The binder covered a largely hydrophobic patch of β-strands, bordered by charged loops and a few helical residues, on uS19c, a small ribosomal subunit protein of green plant chloroplasts.

Target sequence: MARSLKKNPFVGNHLLKKINKLNTKGEKEIIVTWSRASTIIPTMIGHTIAVHNGKDHLPVYITDRMVGHKLGEFAPTRNFRGHVKNDNRSRR

The binder was a nanobody, which began as: EVQLVESGGGLVQAGGSLRLSCAASGFTFSESIMGWYRQAPGKQRVVVASILPGDVPFYSNSVKGRFTISRDNAKNTVYLQMNSLKPEDTAVYYCAKSLNNYVPETGDDDAYWGQGTQVTVSS

The predicted pose of the binder on its target:
């Protein structure tokens, strides 16, 4: 890790501070965040992060397979497709 | 095959306590998100409590402080200790294993379900 990569991941400042503090203390508690756009980085593995999904914060357990993805990918919005009565009318 | 078998439901007076158990098999239990959900008549099934890997608990606001979720990884069993029960806690309680890395709120297609155990709290 001697140098910065060109593709530095975005991690919200408040989220990063919370993770670093918990890792320093060796503690696990649910971390609440609104930062759906934050990229999952290795220091987050094994934490539970409650991610806002439009109405509530959804607890998400972070595994190594999730690194590089955004938090919002694992906290689907509650009403994303459930409000569209779409049905299967295909748009041809 | 995933199997979840709930027990411990019953009839209890308001203010009383019950302890629910869920025996689980067919998956790696200690790495799973397990939860208790409840469904009152005519209502949607909703999360009550979940326990995440590392034994991190999550509770809905309506039961926080009254209910305690725990699990015994050696016995593949998850528990829900329910104290200070209220008539509004009357419901069928279901044990669930999440299919995802998150706690499903209603869980229809996002979890495996047990058959349920009835909890009735009389006033």

Nothing here was measured: the structures and the binding outcomes alike were predictions. Residues are numbered sequentially along each chain, not by an antibody scheme.

In the starting model, the first working design, CDR2 rested on target Ile30, Thr48, Pro59 and Tyr61. In CDR3, Asn101 and Val103 made backbone-to-backbone hydrogen bonds with target Tyr61 and Pro59, respectively.

The first mutant, Pro53→Glu/Tyr102→Gly, scored far below the working design. Pro53 had lain against target Tyr61, and Tyr102 against target Leu58, Val60 and Pro76. The mutant could not be placed reliably; a charge beside an aromatic ring or the loss of a whole side chain could each have been responsible.

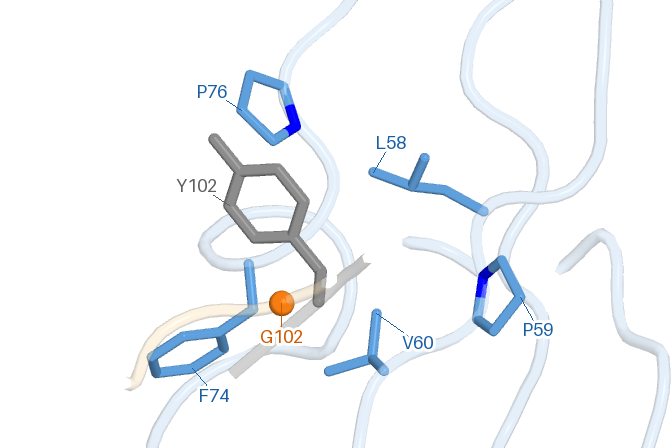
Tyr102→Gly is overlaid on the earlier pose near target Leu58, Val60 and Pro76, with the old side chain gray, the new residue orange and the target blue. These views use one predicted model apiece and draw its polar contacts as dashes; only those that persist from model to model count as bonds in the text.

Phe58→Tyr/Thr106→Asn left predicted affinity about level and was not kept. The binder shifted: its residue 58 traded target Ile30 for Leu58 while holding Pro59, and its Tyr102 traded target Leu58 for Phe74. These exchanges may have cancelled out. Residue 106 made no lasting contact in either form.

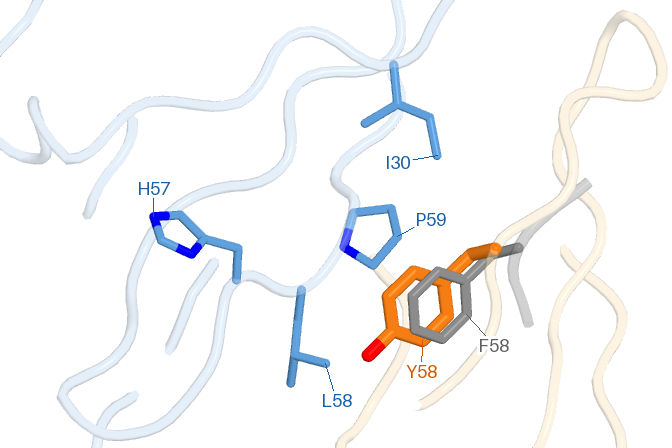
Phe58→Tyr is shown with target Ile30, Leu58 and Pro59.

With Pro57→Thr/Glu105→Phe, predicted affinity fell sharply. Pro57 had only grazed target Ile30, while Glu105 had touched target Leu58 near the like-charged Asp56. Removing that repulsion might have seemed helpful, yet no dependable complex emerged, and the contacts did not explain why.

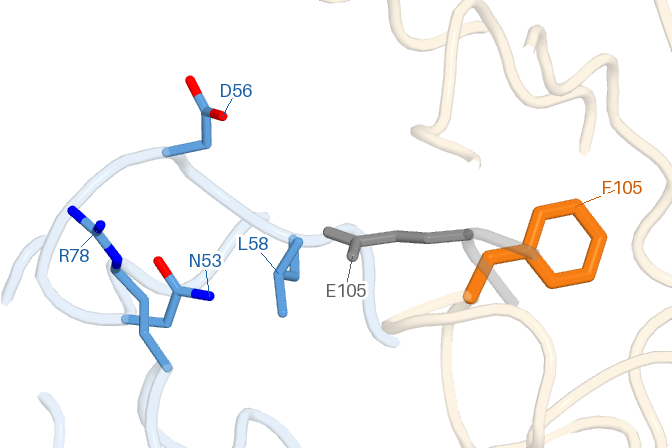
Glu105→Phe is shown with target Asp56, Leu58 and Arg78.

Tyr102→Val scored about the same as the working design, which stayed in place. Valine kept target Val60 and met Phe74 instead of Leu58 and Pro76. This hydrophobic spot apparently did not require an aromatic ring.

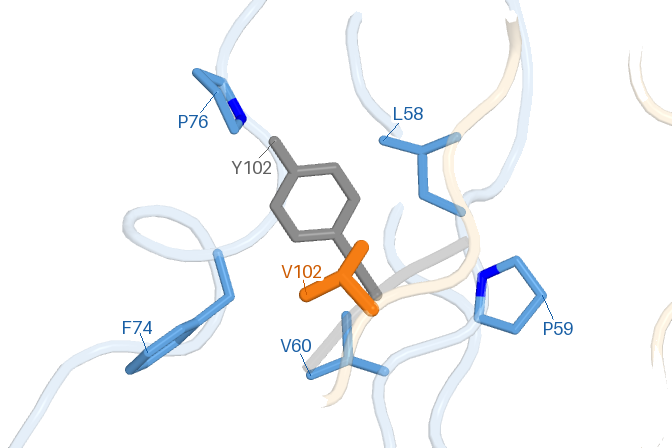
Tyr102→Val appears beside target Val60, Phe74 and Pro76.

Val56→Tyr/Asn101→Ile underperformed badly in silico, with no clear binding mode. Val56 had touched target Ile30, and Asn101 had touched target Met66 while bonding to Tyr61. Extra bulk at 56 or a branched side chain at 101 may have disturbed the fit.

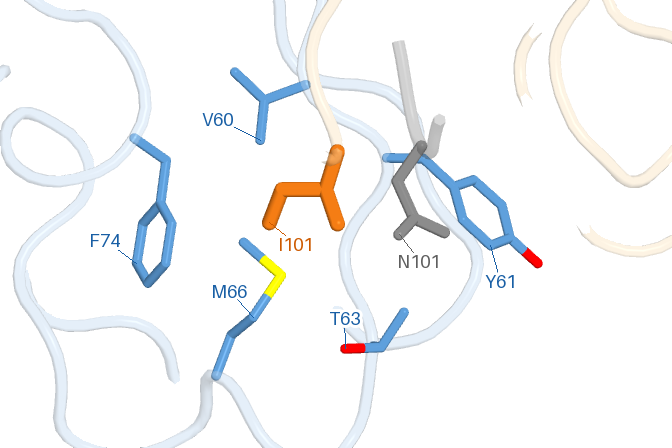
Asn101→Ile appears beside target Tyr61, Thr63 and Met66.

For Leu52→Tyr/Val56→Lys, predicted affinity was much lower. Leu52 had covered target Thr48 and Pro59, and Val56 target Ile30. The new contacts could not be established, but a hydroxyl and a charge would plausibly be costly to bury on this mostly nonpolar surface.

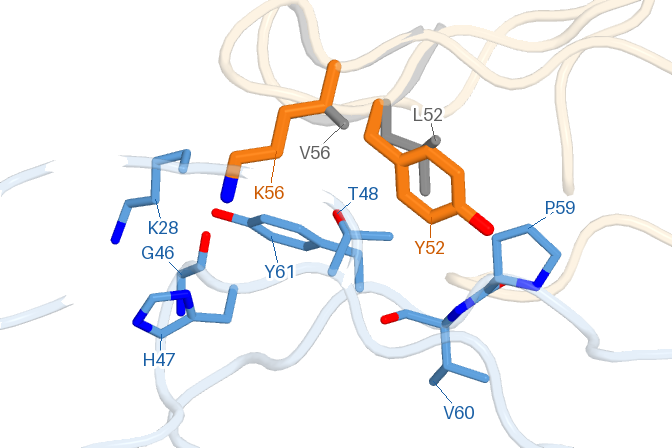
Leu52→Tyr/Val56→Lys is overlaid on the earlier pose near target Lys28, Thr48 and Pro59.

Tyr102→Arg/Pro104→Lys outperformed the working design in silico and replaced it. Arg102 stayed against target Val60 and added a hydrogen bond to the backbone of Phe74, a role suited to arginine's long stem and polar tip. Lys104 brushed target Leu58, where proline had made no steady contact. As the binder shifted, its Phe58 reached target Leu58, its Glu105 left that residue, and its Asn101 gained a further bond to the target Tyr61 backbone. Neither edit could be credited alone.

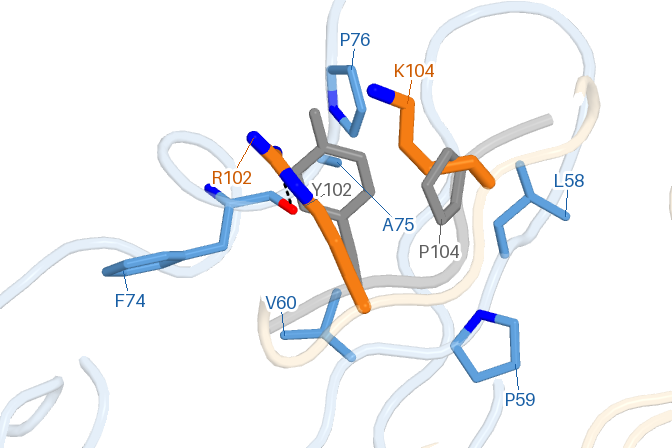
Tyr102→Arg/Pro104→Lys is shown with target Leu58, Val60 and Phe74.

Asn101→Pro made predicted affinity fall steeply. Asn101 had leaned on target Tyr61 and hydrogen-bonded to its backbone. Proline has no amide hydrogen to donate and constrains the chain, which probably broke this pairing and left the binder without a defined position.

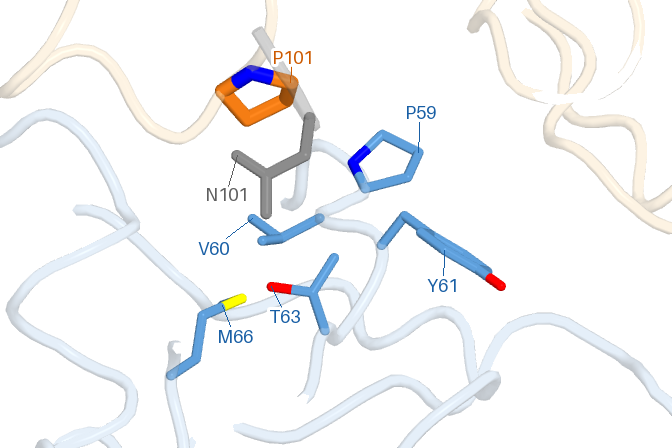
Asn101→Pro is overlaid on the earlier pose near target Val60, Tyr61 and Met66.

Arg102→Leu/Val103→Ser scored far below the working design and gave no trustworthy complex. Leucine could not reproduce arginine's bond to target Phe74, and serine offered target Pro59 less nonpolar surface than valine had. Since valine had been tolerated at 102, suspicion fell more on the edit at 103.

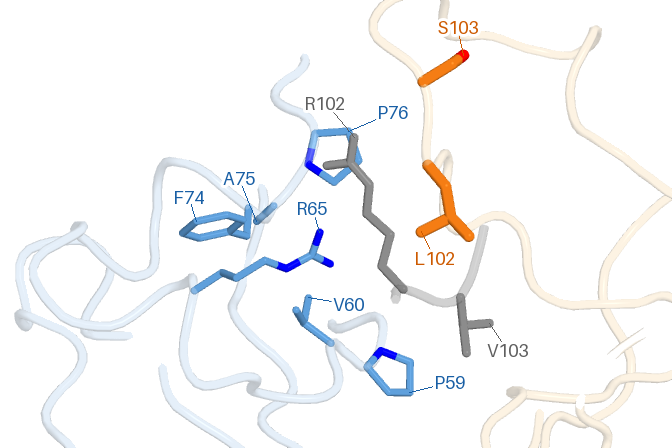
Arg102→Leu/Val103→Ser is overlaid on the earlier pose near target Pro59, Val60 and Phe74.

Predicted affinity was lower for Phe58→Tyr/Arg102→Tyr. Tyr102 touched target Val60 and Phe74 but lacked the backbone bond, and Tyr58 lost target Ile30. The binder moved, separating its Leu52 from target Thr48 and its Val56 from target Lys28. A new salt bridge from Glu105 to target Lys55 evidently did not compensate.

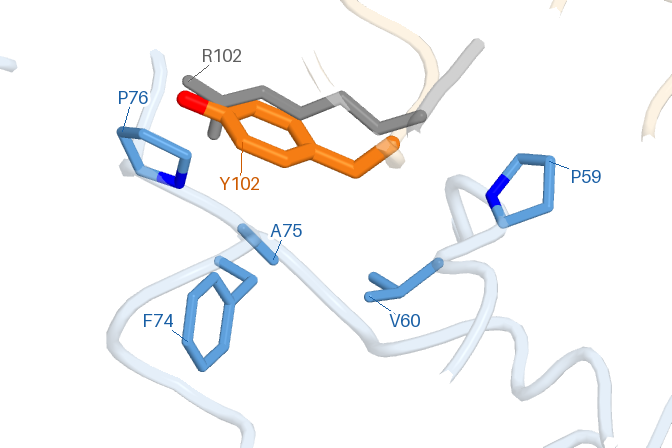
Arg102→Tyr appears beside target Val60, Phe74 and Pro76.

Pro53→Leu underperformed by a wide margin in silico. Proline had sat against target Tyr61, and with leucine no convincing arrangement was found. The compact ring probably both fitted the tyrosine and held CDR2 in shape.

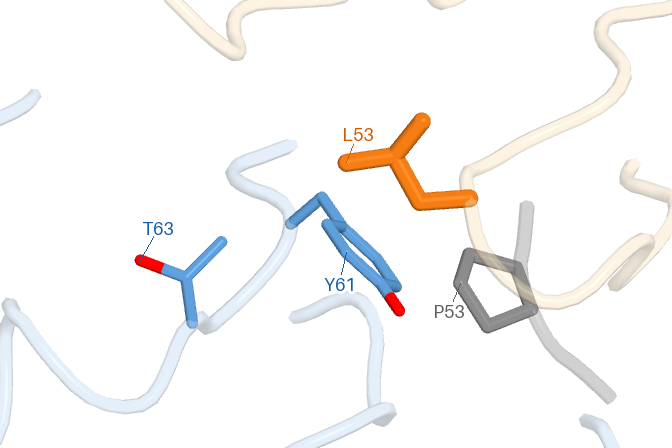
Pro53→Leu is shown with target Tyr61 and Thr63.

After Phe58→Tyr/Glu105→Asn, predicted affinity fell greatly, and the binder's placement became uncertain. Phe58 had covered target Ile30, Leu58 and Pro59, while Glu105 had merely sat near target Asp56. Earlier Tyr58 mutants had still docked, which hinted that Glu105 mattered, though its contacts did not show how.

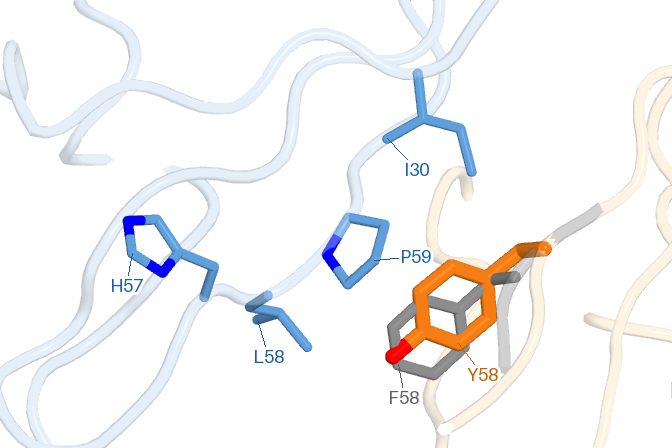
Phe58→Tyr appears beside target Ile30, His57, Leu58 and Pro59.

Leu52→Ile scored far below the working design. Leucine had rested on target Thr48 and Pro59, whereas its isomer yielded no reliable complex. With size and hydrophobicity nearly unchanged, branching next to the backbone was the likely problem.

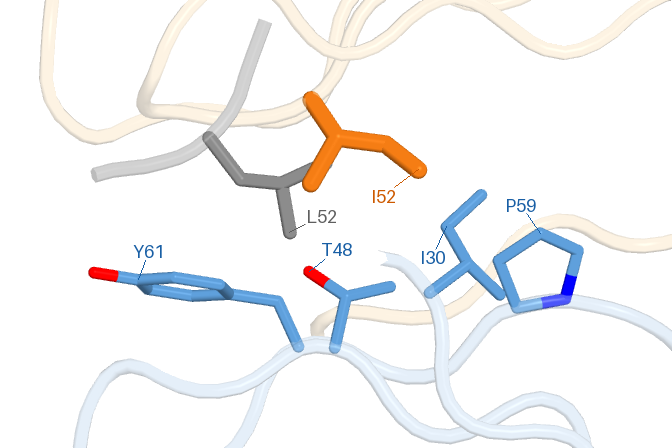
Leu52→Ile is shown with target Thr48, Pro59 and Tyr61.

Arg102→Thr/Val103→Asn had much lower predicted affinity and no settled binding mode. Threonine was probably too short for arginine's bond to target Phe74, and asparagine, like serine before it, put a polar group where valine had met target Pro59.

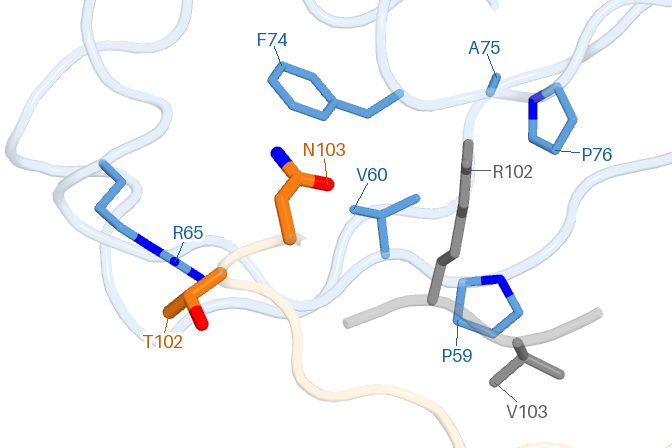
Arg102→Thr/Val103→Asn is overlaid on the earlier pose near target Pro59, Val60 and Phe74.

With Phe58→Trp, predicted affinity rose, and the edit was carried forward. Tryptophan retained target Ile30, Leu58 and Pro59 and added a hydrogen bond to the backbone of target His57. The indole seemed to suit this spot by combining a broad nonpolar face with an NH donor. Binder Glu105 also gained a salt bridge to target Lys55.

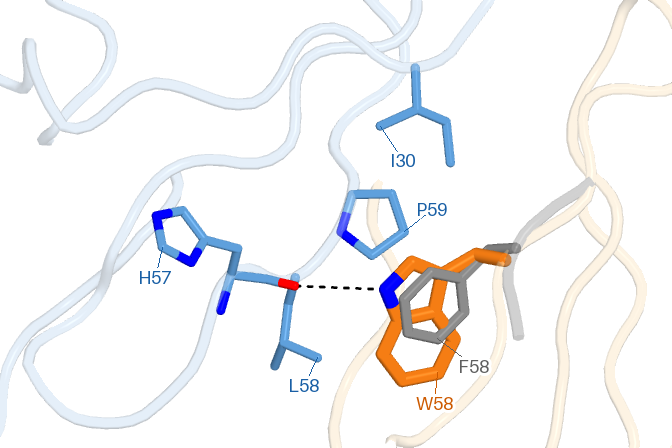
Phe58→Trp is shown with target Ile30, His57, Leu58 and Pro59.

Val56→Glu/Glu105→Arg underperformed heavily in silico and could not be positioned with confidence. Val56 had touched target Lys28 and Ile30, and Glu105 had paired with target Lys55 near Asp56. A charge against Ile30 or the loss of that pairing may have outweighed any new attraction.

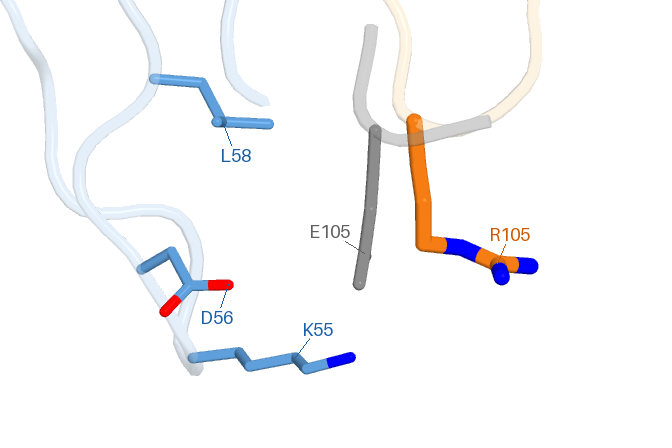
Glu105→Arg appears beside target Lys55, Asp56 and Leu58.

Leu52→Phe/Pro57→Ala scored above the working design, and both edits were kept. Phe52 held target Thr48 and Pro59 and extended to Tyr61, while Ala57, like proline, only skimmed target Ile30. Binder Ile33 also reached target Tyr61, and binder Val56 reached target Glu29. Fuller coverage of the tyrosine was a plausible cause, although a loop freed of proline could have contributed.

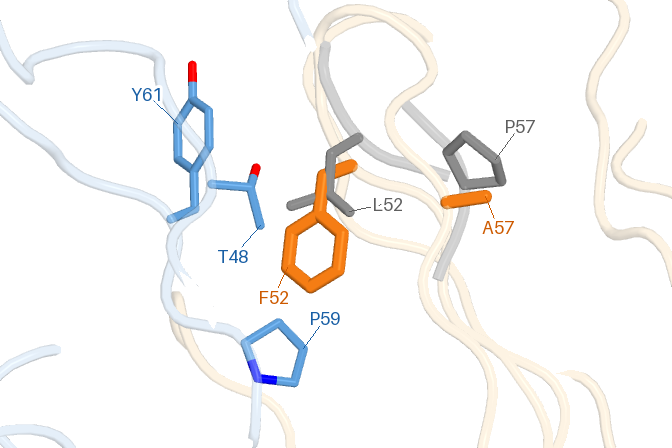
Leu52→Phe/Pro57→Ala is shown with target Thr48, Pro59 and Tyr61.

That mutant was the best design overall, carrying Leu52→Phe/Pro57→Ala/Phe58→Trp/Tyr102→Arg/Pro104→Lys. Its predicted affinity was far higher than the start's, with moderate confidence in the modelled interface. In this model Arg102 lay against target Val60 and Pro76, and neither its bond to Phe74 nor the Glu105 salt bridge appeared, so both should be regarded as tentative.

Final sequence: EVQLVESGGGLVQAGGSLRLSCAASGFTFSESIMGWYRQAPGKQRVVVASIFPGDVAWYSNSVKGRFTISRDNAKNTVYLQMNSLKPEDTAVYYCAKSLNNRVKETGDDDAYWGQGTQVTVSS

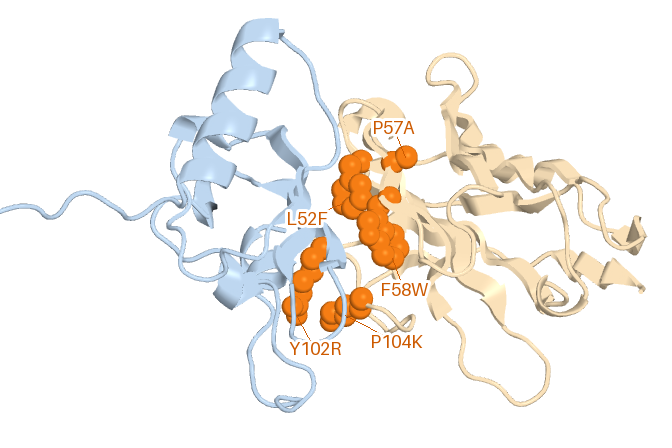
The final complex is shown with the target pale blue, the binder pale orange and the side chains that differ from the start as orange spheres.

Overall, the predictions favored a binder that paired its backbone with the target strand from Pro59 to Tyr61 and covered the neighboring side chains. In CDR3, that meant Asn101 and a nonpolar Val103 for the pairing, with a side chain at 102 able to reach target Val60, arginine in the best designs. In CDR2, it meant leucine or phenylalanine at 52, proline at 53, a small hydrophobic valine at 56, and tryptophan at 58 for both coverage and a hydrogen bond. The predictions disfavored proline at binder position 101, leucine at 53 and isoleucine at 52. They also argued against polar residues at 103, bulky or charged ones at 56, and replacing Glu105, although those edits were seen only alongside others.